Designing an antibody Fv against a Nocardioidaceae anti-anti-sigma factor

Target, the anti-anti-sigma factor: MRTPAHVLLHDEAVVTLTEADVAEGTAELRWQLRDLVLSGVRRIVVDVAAIDRLPSTTLAALLSAHRACRARGGGVRIRNPNRATLDLLRHTGLHRVFAVEPAPAATDR

Starting Fv, numbered sequentially along each chain: VH: EVKLEESGGGLVQPGGSMKLSCVASRFTIKFFFMNWVRQSPEKGLEWVAQIDPKDFDYATHYAESVKGRFTISRDDSKSSVYLQMNNLRAEDTGIYYCTGLSFENWGQGTLVTVSA VL: DIVMTQAAPSVPVTPGESVSISCRSSKSLRNEYGIEELYWFLQRPGQSPQLLIYRASNRASGVPDRFSGSGSGTAFTLRISRVEAEDVGVYYCMQKRSLPITFGAGTKLELK

Co-folded model of the target and the binder:
Amino acid sequence: MRTPAHVLLHDEAVVTLTEADVAEGTAELRWQLRDLVLSGVRRIVVDVAAIDRLPSTTLAALLSAHRACRARGGGVRIRNPNRATLDLLRHTGLHRVFAVEPAPAATDR
Amino acid sequence: EVKLEESGGGLVQPGGSMKLSCVASRFTIKFFFMNWVRQSPEKGLEWVAQIDPKDFDYATHYAESVKGRFTISRDDSKSSVYLQMNNLRAEDTGIYYCTGLSFENWGQGTLVTVSA
Amino acid sequence: DIVMTQAAPSVPVTPGESVSISCRSSKSLRNEYGIEELYWFLQRPGQSPQLLIYRASNRASGVPDRFSGSGSGTAFTLRISRVEAEDVGVYYCMQKRSLPITFGAGTKLELK
Repeated sequence: MRTPAHVLLHDEAVVTLTEADVAEGTAELRWQLRDLVLSGVRRIVVDVAAIDRLPSTTLAALLSAHRACRARGGGVRIRNPNRATLDLLRHTGLHRVFAVEPAPAATDR
Repeated sequence: EVKLEESGGGLVQPGGSMKLSCVASRFTIKFFFMNWVRQSPEKGLEWVAQIDPKDFDYATHYAESVKGRFTISRDDSKSSVYLQMNNLRAEDTGIYYCTGLSFENWGQGTLVTVSA
Repeated sequence: DIVMTQAAPSVPVTPGESVSISCRSSKSLRNEYGIEELYWFLQRPGQSPQLLIYRASNRASGVPDRFSGSGSGTAFTLRISRVEAEDVGVYYCMQKRSLPITFGAGTKLELK
């Protein structure tokens, strides 16, 4: 069972990922994200504080949800990425797609 | 604003076939979940089918009453959703609407009459 | 399938009055995220359905604040304060909690 999301005011939800979520592959996450979008959520914050290495397949699932949310004026934001996740976002160019919270440190090697 | 326009309805014999179209203007439907809903005096509003966007593999879902007879499809390059209806029955008579993700936008509907 | 029941097929009203329209579901409409997947529509004569309330209590864009939704679980209410002539029509509830999506039979609001 994936970690429950919380719907906040103004059509926003927070999804907290666990290592178990990413270890199980992306099918359940994609279903959860689909359900959130269908329920009318337009902004999704994905908290990755507990994730050591975010798989690229997980990131692809987040991009699919992002596009569905963008169609309604919203999008996906990444919360609490570690250095490895920030590097992955940069190398894929997705740092220009997903907003990140908190803002990354000023300099990255 | 998204504007939806259904077309393709008309009179058809039982057992016949018909294809409905829904065109979105002023906006592309590429990332939208899309639905068909029909309305009749006997059954009121009845959800018929849903199709997911490409990012969700164009997955389709159908009401049990139409499963195997109806096929929902989309052509995102034409901002269009379709409903192929086969082996039509009298109970399929009604006004058919297309509508989007949260049911915020509805077209004007297209009338389908299945009568001998 | 989740059955949606609107017990009153019609409600007569005098302009300026307040009315409530009830909707019940055969199963809870609360999803695993705490969202009540209940929606209200108005269909005016000769028109397509118009979304009024999404997720039980949120007014859709452009809907006057005299419309409000409440309820949770299996029982929901649409309240219309200070009814106006343009509020005449049929009010439907809809659940999106599970497929198939299902609607109530409607409650017609009629002027006395």

All structures and effects described here are computed predictions, and real binding may differ.

1. What does VH D55N do? It is expected to reduce affinity sharply. In CDR-H2, VH D55 forms a salt bridge with target R67, rests against S64 and makes a backbone hydrogen bond with R30. Asparagine has a similar shape but no charge, and the variant has no reliable binding pose, suggesting that the salt bridge matters.

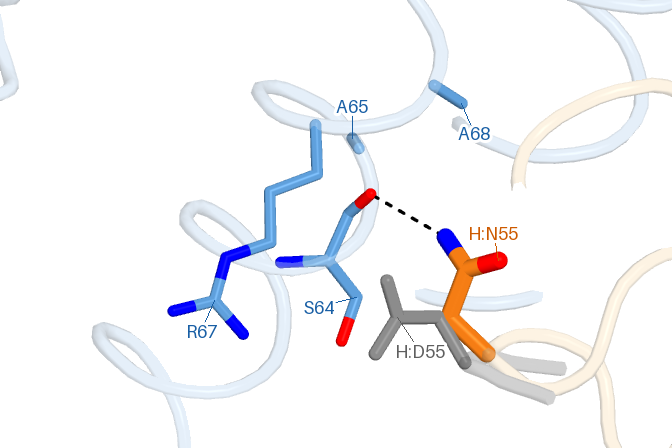
VH D55N near target S64, R67 and A68, with the old side chain gray, the new one orange and target residues blue. Here and below, any dashes link polar atoms that lie close in one sampled model; the description keeps to bonds found in a majority of the models.

2. How does VL K96I fare? It is expected to hurt. This CDR-L3 lysine hydrogen-bonds to the backbone of target L38. An isoleucine side chain cannot donate that bond, which may be why the complex becomes uncertain.

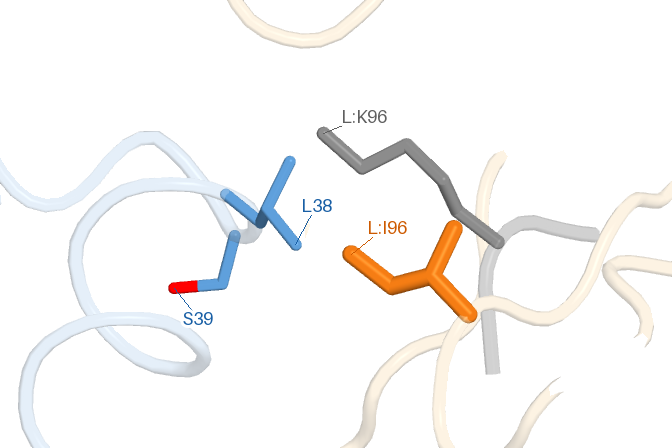
VL K96I beside target L38 and S39.

3. What follows from VH S102G with VL Y33R? Together they are expected to hurt badly. VH S102 in CDR-H3 only grazes target R72, whereas VL Y33 in CDR-L1 lies against target A5, Q32 and L36. No dependable pose remains. Arginine may suit that partly nonpolar patch poorly, or glycine may loosen CDR-H3.

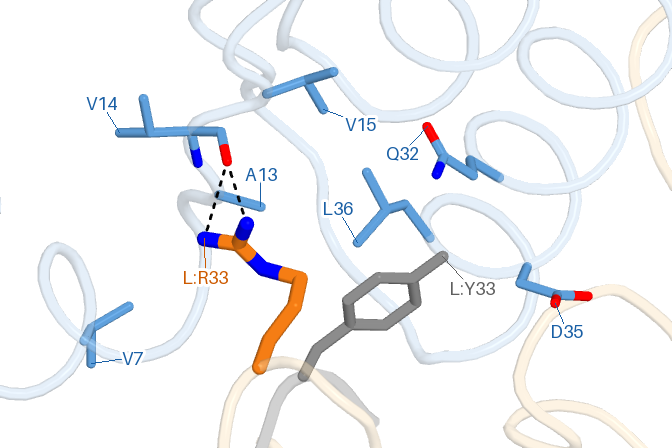
VL Y33R near target V7, Q32, D35 and L36.

4. What is the effect of VH F27L? It is expected to reduce affinity. VH F27 in CDR-H1 has no consistent target contact, so the contacts do not explain why the variant's placement is uncertain. The ring may support the loop's shape.

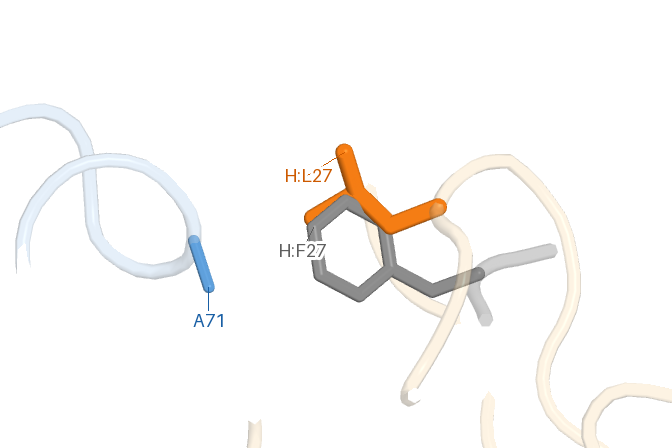
VH F27L with target A71.

5. What about VH F56L with VL Y33Q? A large loss of affinity is expected. Aromatic rings disappear from CDR-H2, where VH F56 meets target R34 and S64, and from the CDR-L1 patch over target A5, Q32 and L36. The complex is no longer well defined, and either substitution could be responsible.

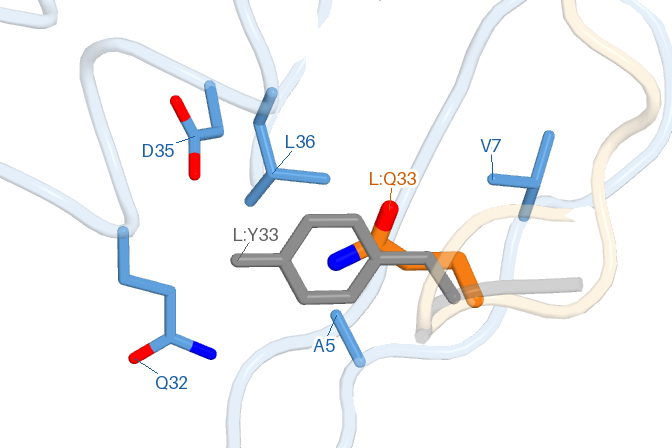
VL Y33Q, overlaid on the parent's pose, near target A5, Q32 and L36.

6. How does VL N31Y affect binding? It is expected to hurt considerably. This CDR-L1 asparagine just brushes target S39, and the tyrosine variant finds no convincing pose. So light a contact explains little, though the ring might crowd the site or distort the loop.

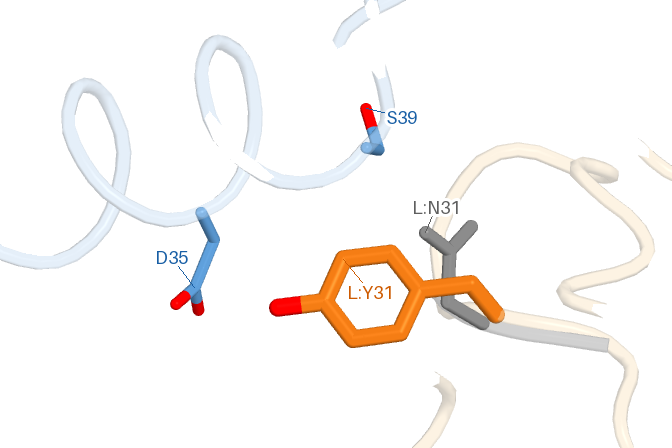
VL N31Y, overlaid on the parent's pose, near target D35 and S39.

7. What happens with VH D52L? Affinity is expected to fall. VH D52 in CDR-H2 forms a salt bridge with target R34, which also hydrogen-bonds to VH Q50 and framework residue VH H61. Leucine puts a hydrocarbon into this polar cluster, a likely reason the pose becomes unreliable.

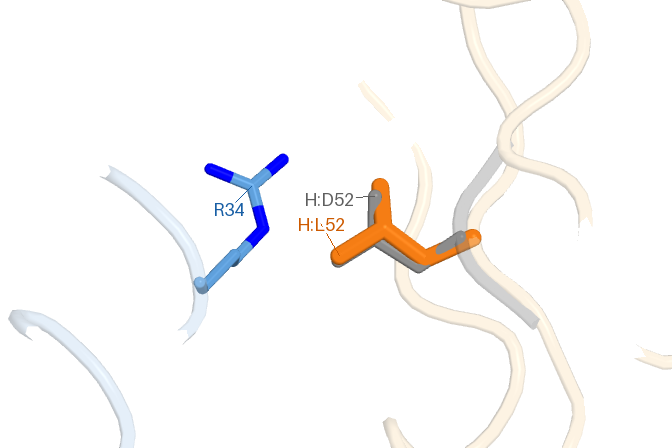
VH D52L, overlaid on the parent's pose, beside target R34.

8. What do VH D55E and VL R55K do together? They are expected to hurt. VH D55 pairs with target R67, while VL R55 in CDR-L2 pairs with target D11 and hydrogen-bonds to the G40 backbone. Both charges are kept, yet the binding mode is uncertain, so reach or shape probably matters at one site or both.

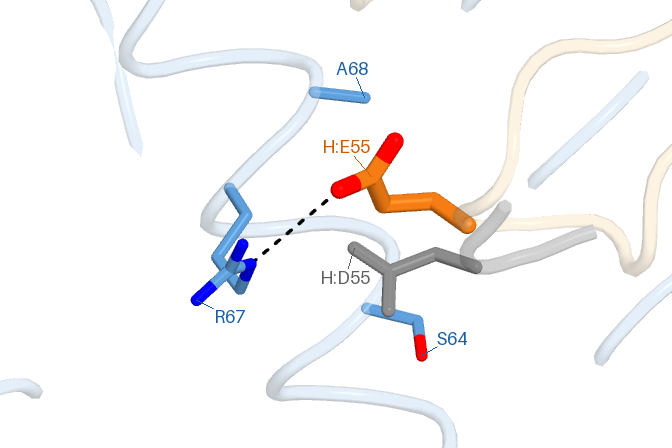
VH D55E near target S64, R67 and A68.

9. What does VL E37D change? It is expected to enhance affinity. The CDR-L1 glutamate presses against target S39, while the shorter aspartate only skims it, and VL R55 now rests on that serine. Shortening the acid may make room for the arginine. This variant becomes the parent sequence.

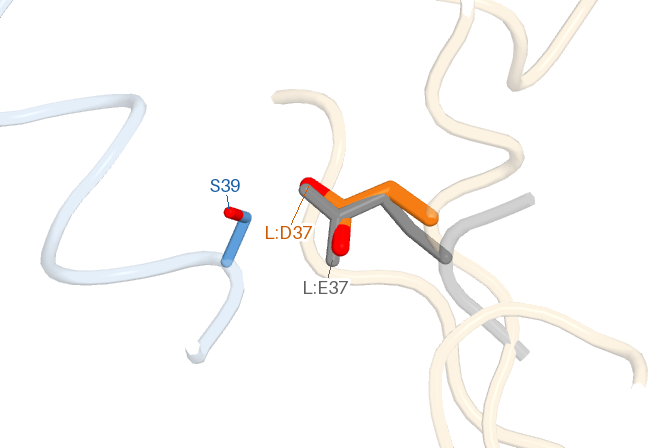
VL E37D beside target S39.

10. How does VH F31W/D55N compare with that parent? It is expected to reduce affinity greatly. VH F31 in CDR-H1 lies against target R67 and A71, and VH D55 supplies the salt bridge to R67. The variant cannot be placed reliably. VH D55N was already damaging alone, so the tryptophan's own effect is unknown.

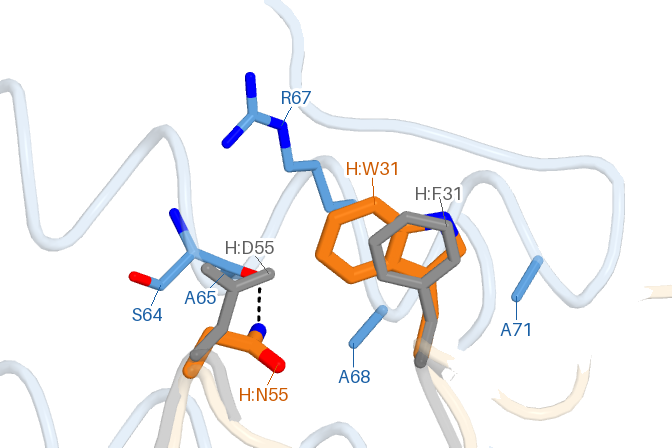
VH F31W/D55N near target S64, R67 and A71.

11. What comes of VH D55T? It is expected to hurt severely. The parent's aspartate makes backbone hydrogen bonds with target R30 and S64 and pairs with R67. Threonine, polar but neutral like asparagine, also leaves the pose unresolved, again pointing to a need for negative charge.

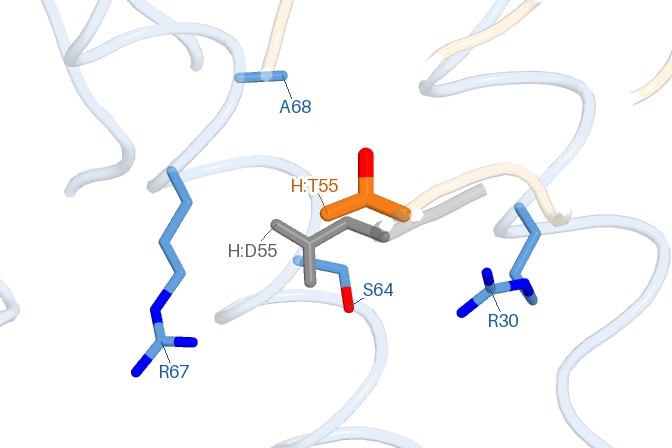
VH D55T near target R30, S64 and R67.

12. What does VH F56L do alone? A steep drop in affinity is expected. The phenylalanine lies against target R34 and S64, and with leucine no clear pose emerges. A broad, flat ring probably covers this helical surface better than a branched chain. This substitution could by itself account for the loss in variant 5.

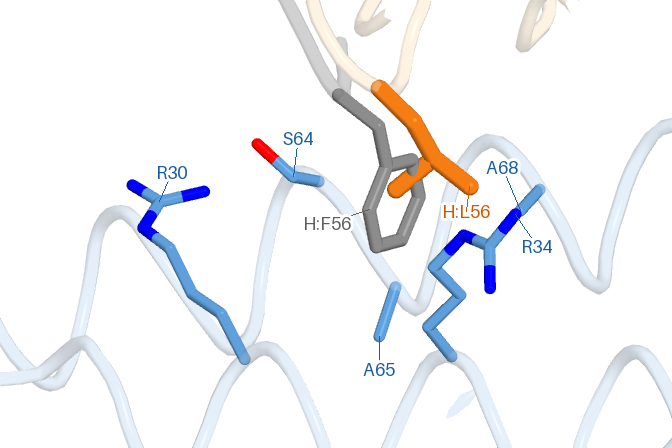
VH F56L near target R34, S64 and A68.

13. What results from VH F32L/L101I? The pair is expected to leave affinity about the same. In CDR-H1, VH L32 reaches target A71 less well than the phenylalanine did, while in CDR-H3, VH I101 keeps the leucine's contacts with target V37, L38 and R72. VL Y33 and I35 gain contact with target A5 and V7 respectively, but VH D55 loses its backbone bond with target S64. These small changes may cancel, and the parent sequence is retained.

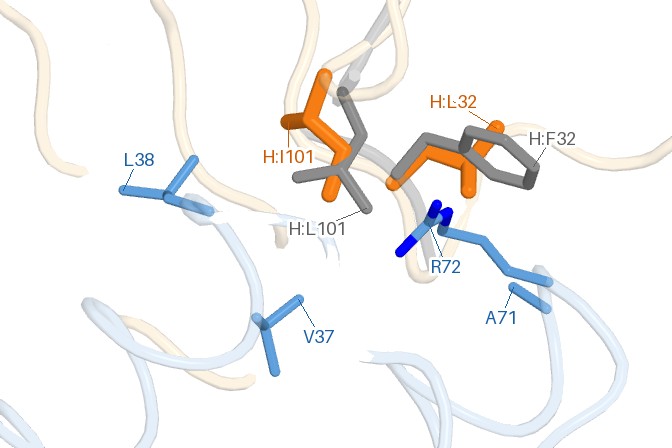
VH F32L/L101I near target V37, L38, A71 and R72.

14. How does VH L101E perform? It is expected to enhance affinity greatly. Glutamate trades the leucine's packing against target V37, L38 and R72 for a salt bridge with R72, and the pose shifts. VH F31 leaves target R67 and gains a backbone hydrogen bond with R72, VH F32 moves from target A71 to R72, and VH F56 reaches target L33, while VH F33 loses target V37. Pairing with the arginine seems worth more here than hydrophobic contact. This is the new parent sequence.

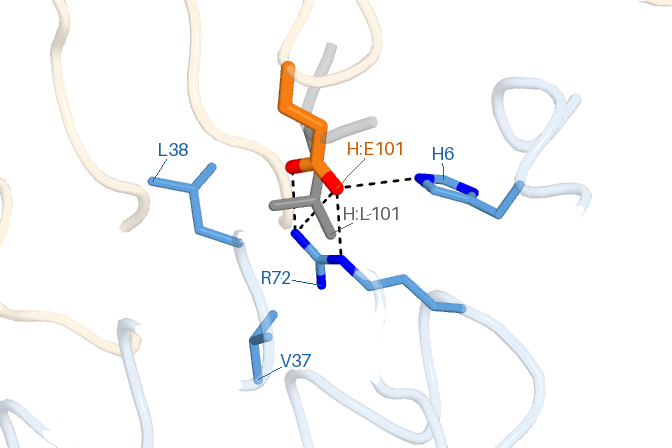
VH L101E near target V37, L38 and R72.

15. What is the effect of VH D55Y/S102L? It is expected to hurt. The tyrosine rests against target R67 but gives up the aspartate's salt bridge and its backbone bond with target R30. Neither serine nor leucine at VH 102 makes lasting target contact. The lost charge is the likelier cause, although this pair does not isolate it.

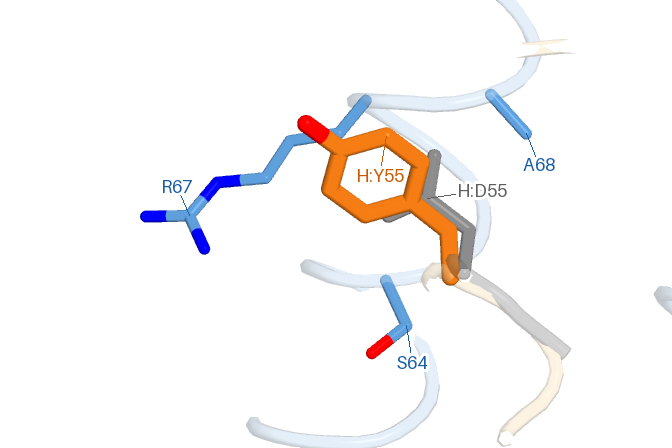
VH D55Y near target S64, R67 and A68.

16. What does VH F56L do in the shifted pose? It is again expected to reduce affinity sharply. The ring now spans target L33, R34, V37 and A68, whereas leucine reaches only R34. The salt bridge from VH D55 to target R67 also disappears, suggesting that the ring both fills a largely nonpolar patch and positions its neighbor.

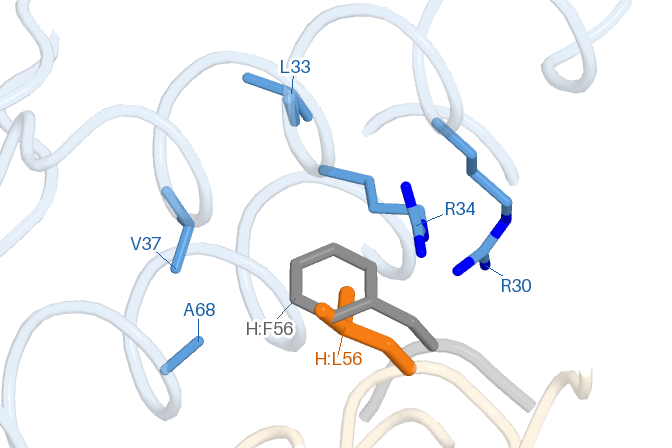
VH F56L near target L33, R34, V37 and A68.

17. What about VH T28D with VL I101Y? This combination is expected to help. VH 28 in CDR-H1 has no consistent target contact before or after. In CDR-L3, tyrosine just reaches target L38, where isoleucine had no regular contact. The pose shifts, and VL Y33 gains a hydrogen bond to target D35. The benefit may be indirect and cannot be assigned to either substitution. Both enter the parent sequence.

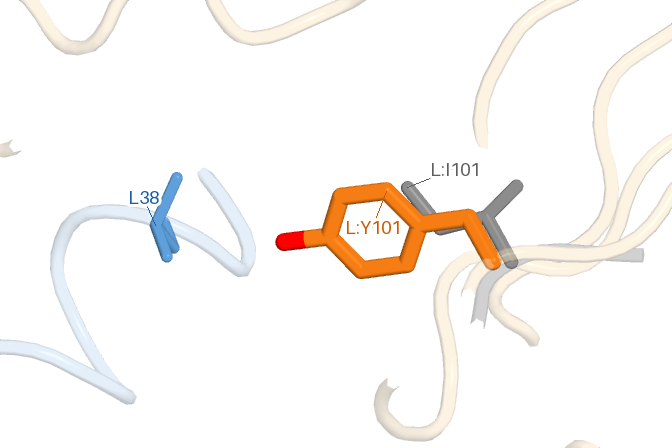
VL I101Y beside target L38.

18. What does VH D57W do? It is expected to make little difference. In CDR-H2, a salt bridge with target R30 gives way to tryptophan packing against that arginine. Target R34 loses its hydrogen bond with VH Q50 and its packing with VH D52, and VL Y33 no longer bonds to target D35. The large ring may offset these losses. The parent sequence stands.

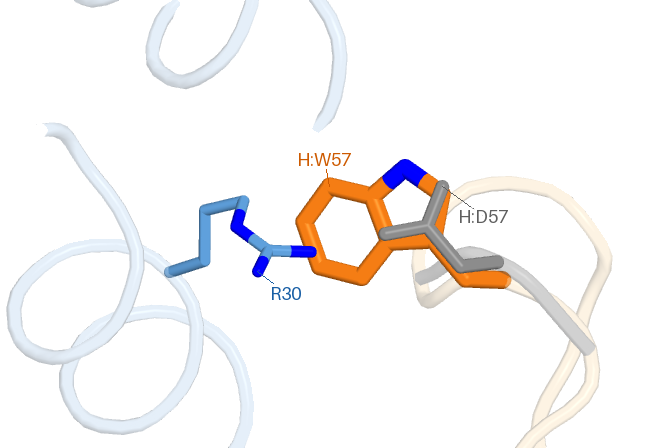
VH D57W beside target R30.

The best design is variant 17, carrying VH T28D/L101E and VL E37D/I101Y. It is expected to bind far more strongly than the starting Fv, and its interface is predicted with confidence.

Its sequence: VH: EVKLEESGGGLVQPGGSMKLSCVASRFDIKFFFMNWVRQSPEKGLEWVAQIDPKDFDYATHYAESVKGRFTISRDDSKSSVYLQMNNLRAEDTGIYYCTGESFENWGQGTLVTVSA VL: DIVMTQAAPSVPVTPGESVSISCRSSKSLRNEYGIEDLYWFLQRPGQSPQLLIYRASNRASGVPDRFSGSGSGTAFTLRISRVEAEDVGVYYCMQKRSLPYTFGAGTKLELK

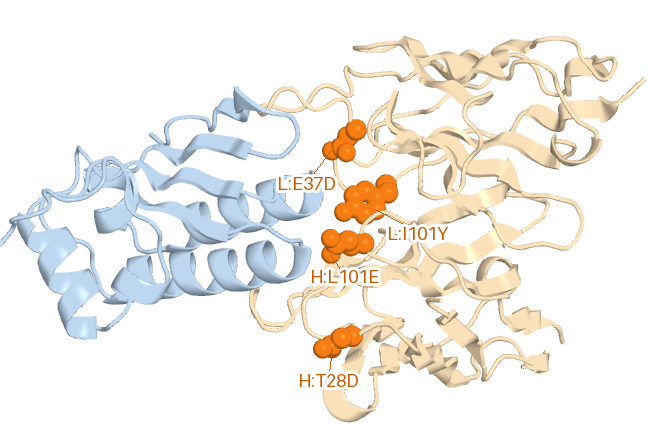
The final complex, with the target pale blue, the Fv pale orange and side chains that differ from the start as orange spheres.

The predictions favor a binder that meets this target's helical arginines with acids: VH D52 for R34, supported by VH Q50 and H61, VH D55 for R67, and VH E101 for R72. Opposite target R30, VH 57 accepts either aspartate or tryptophan. They also favor an aromatic ring at VH 56 over target L33, R34, V37 and A68. The best design keeps VH F31 and F32 against target A71 and R72, and VH F33 against target R34 and L38.

In the light chain, the predictions favor a hydrogen-bond donor at VL 96 for the target L38 backbone and the shorter acid at VL 37. VL Y33, beside target D35 and L36, appears worth keeping, and VH D28 with VL Y101 worth adding, though these were only tested in pairs. Avoid neutral replacements for VH D52 or D55, leucine at VH 27 or 56, and tyrosine at VL 31.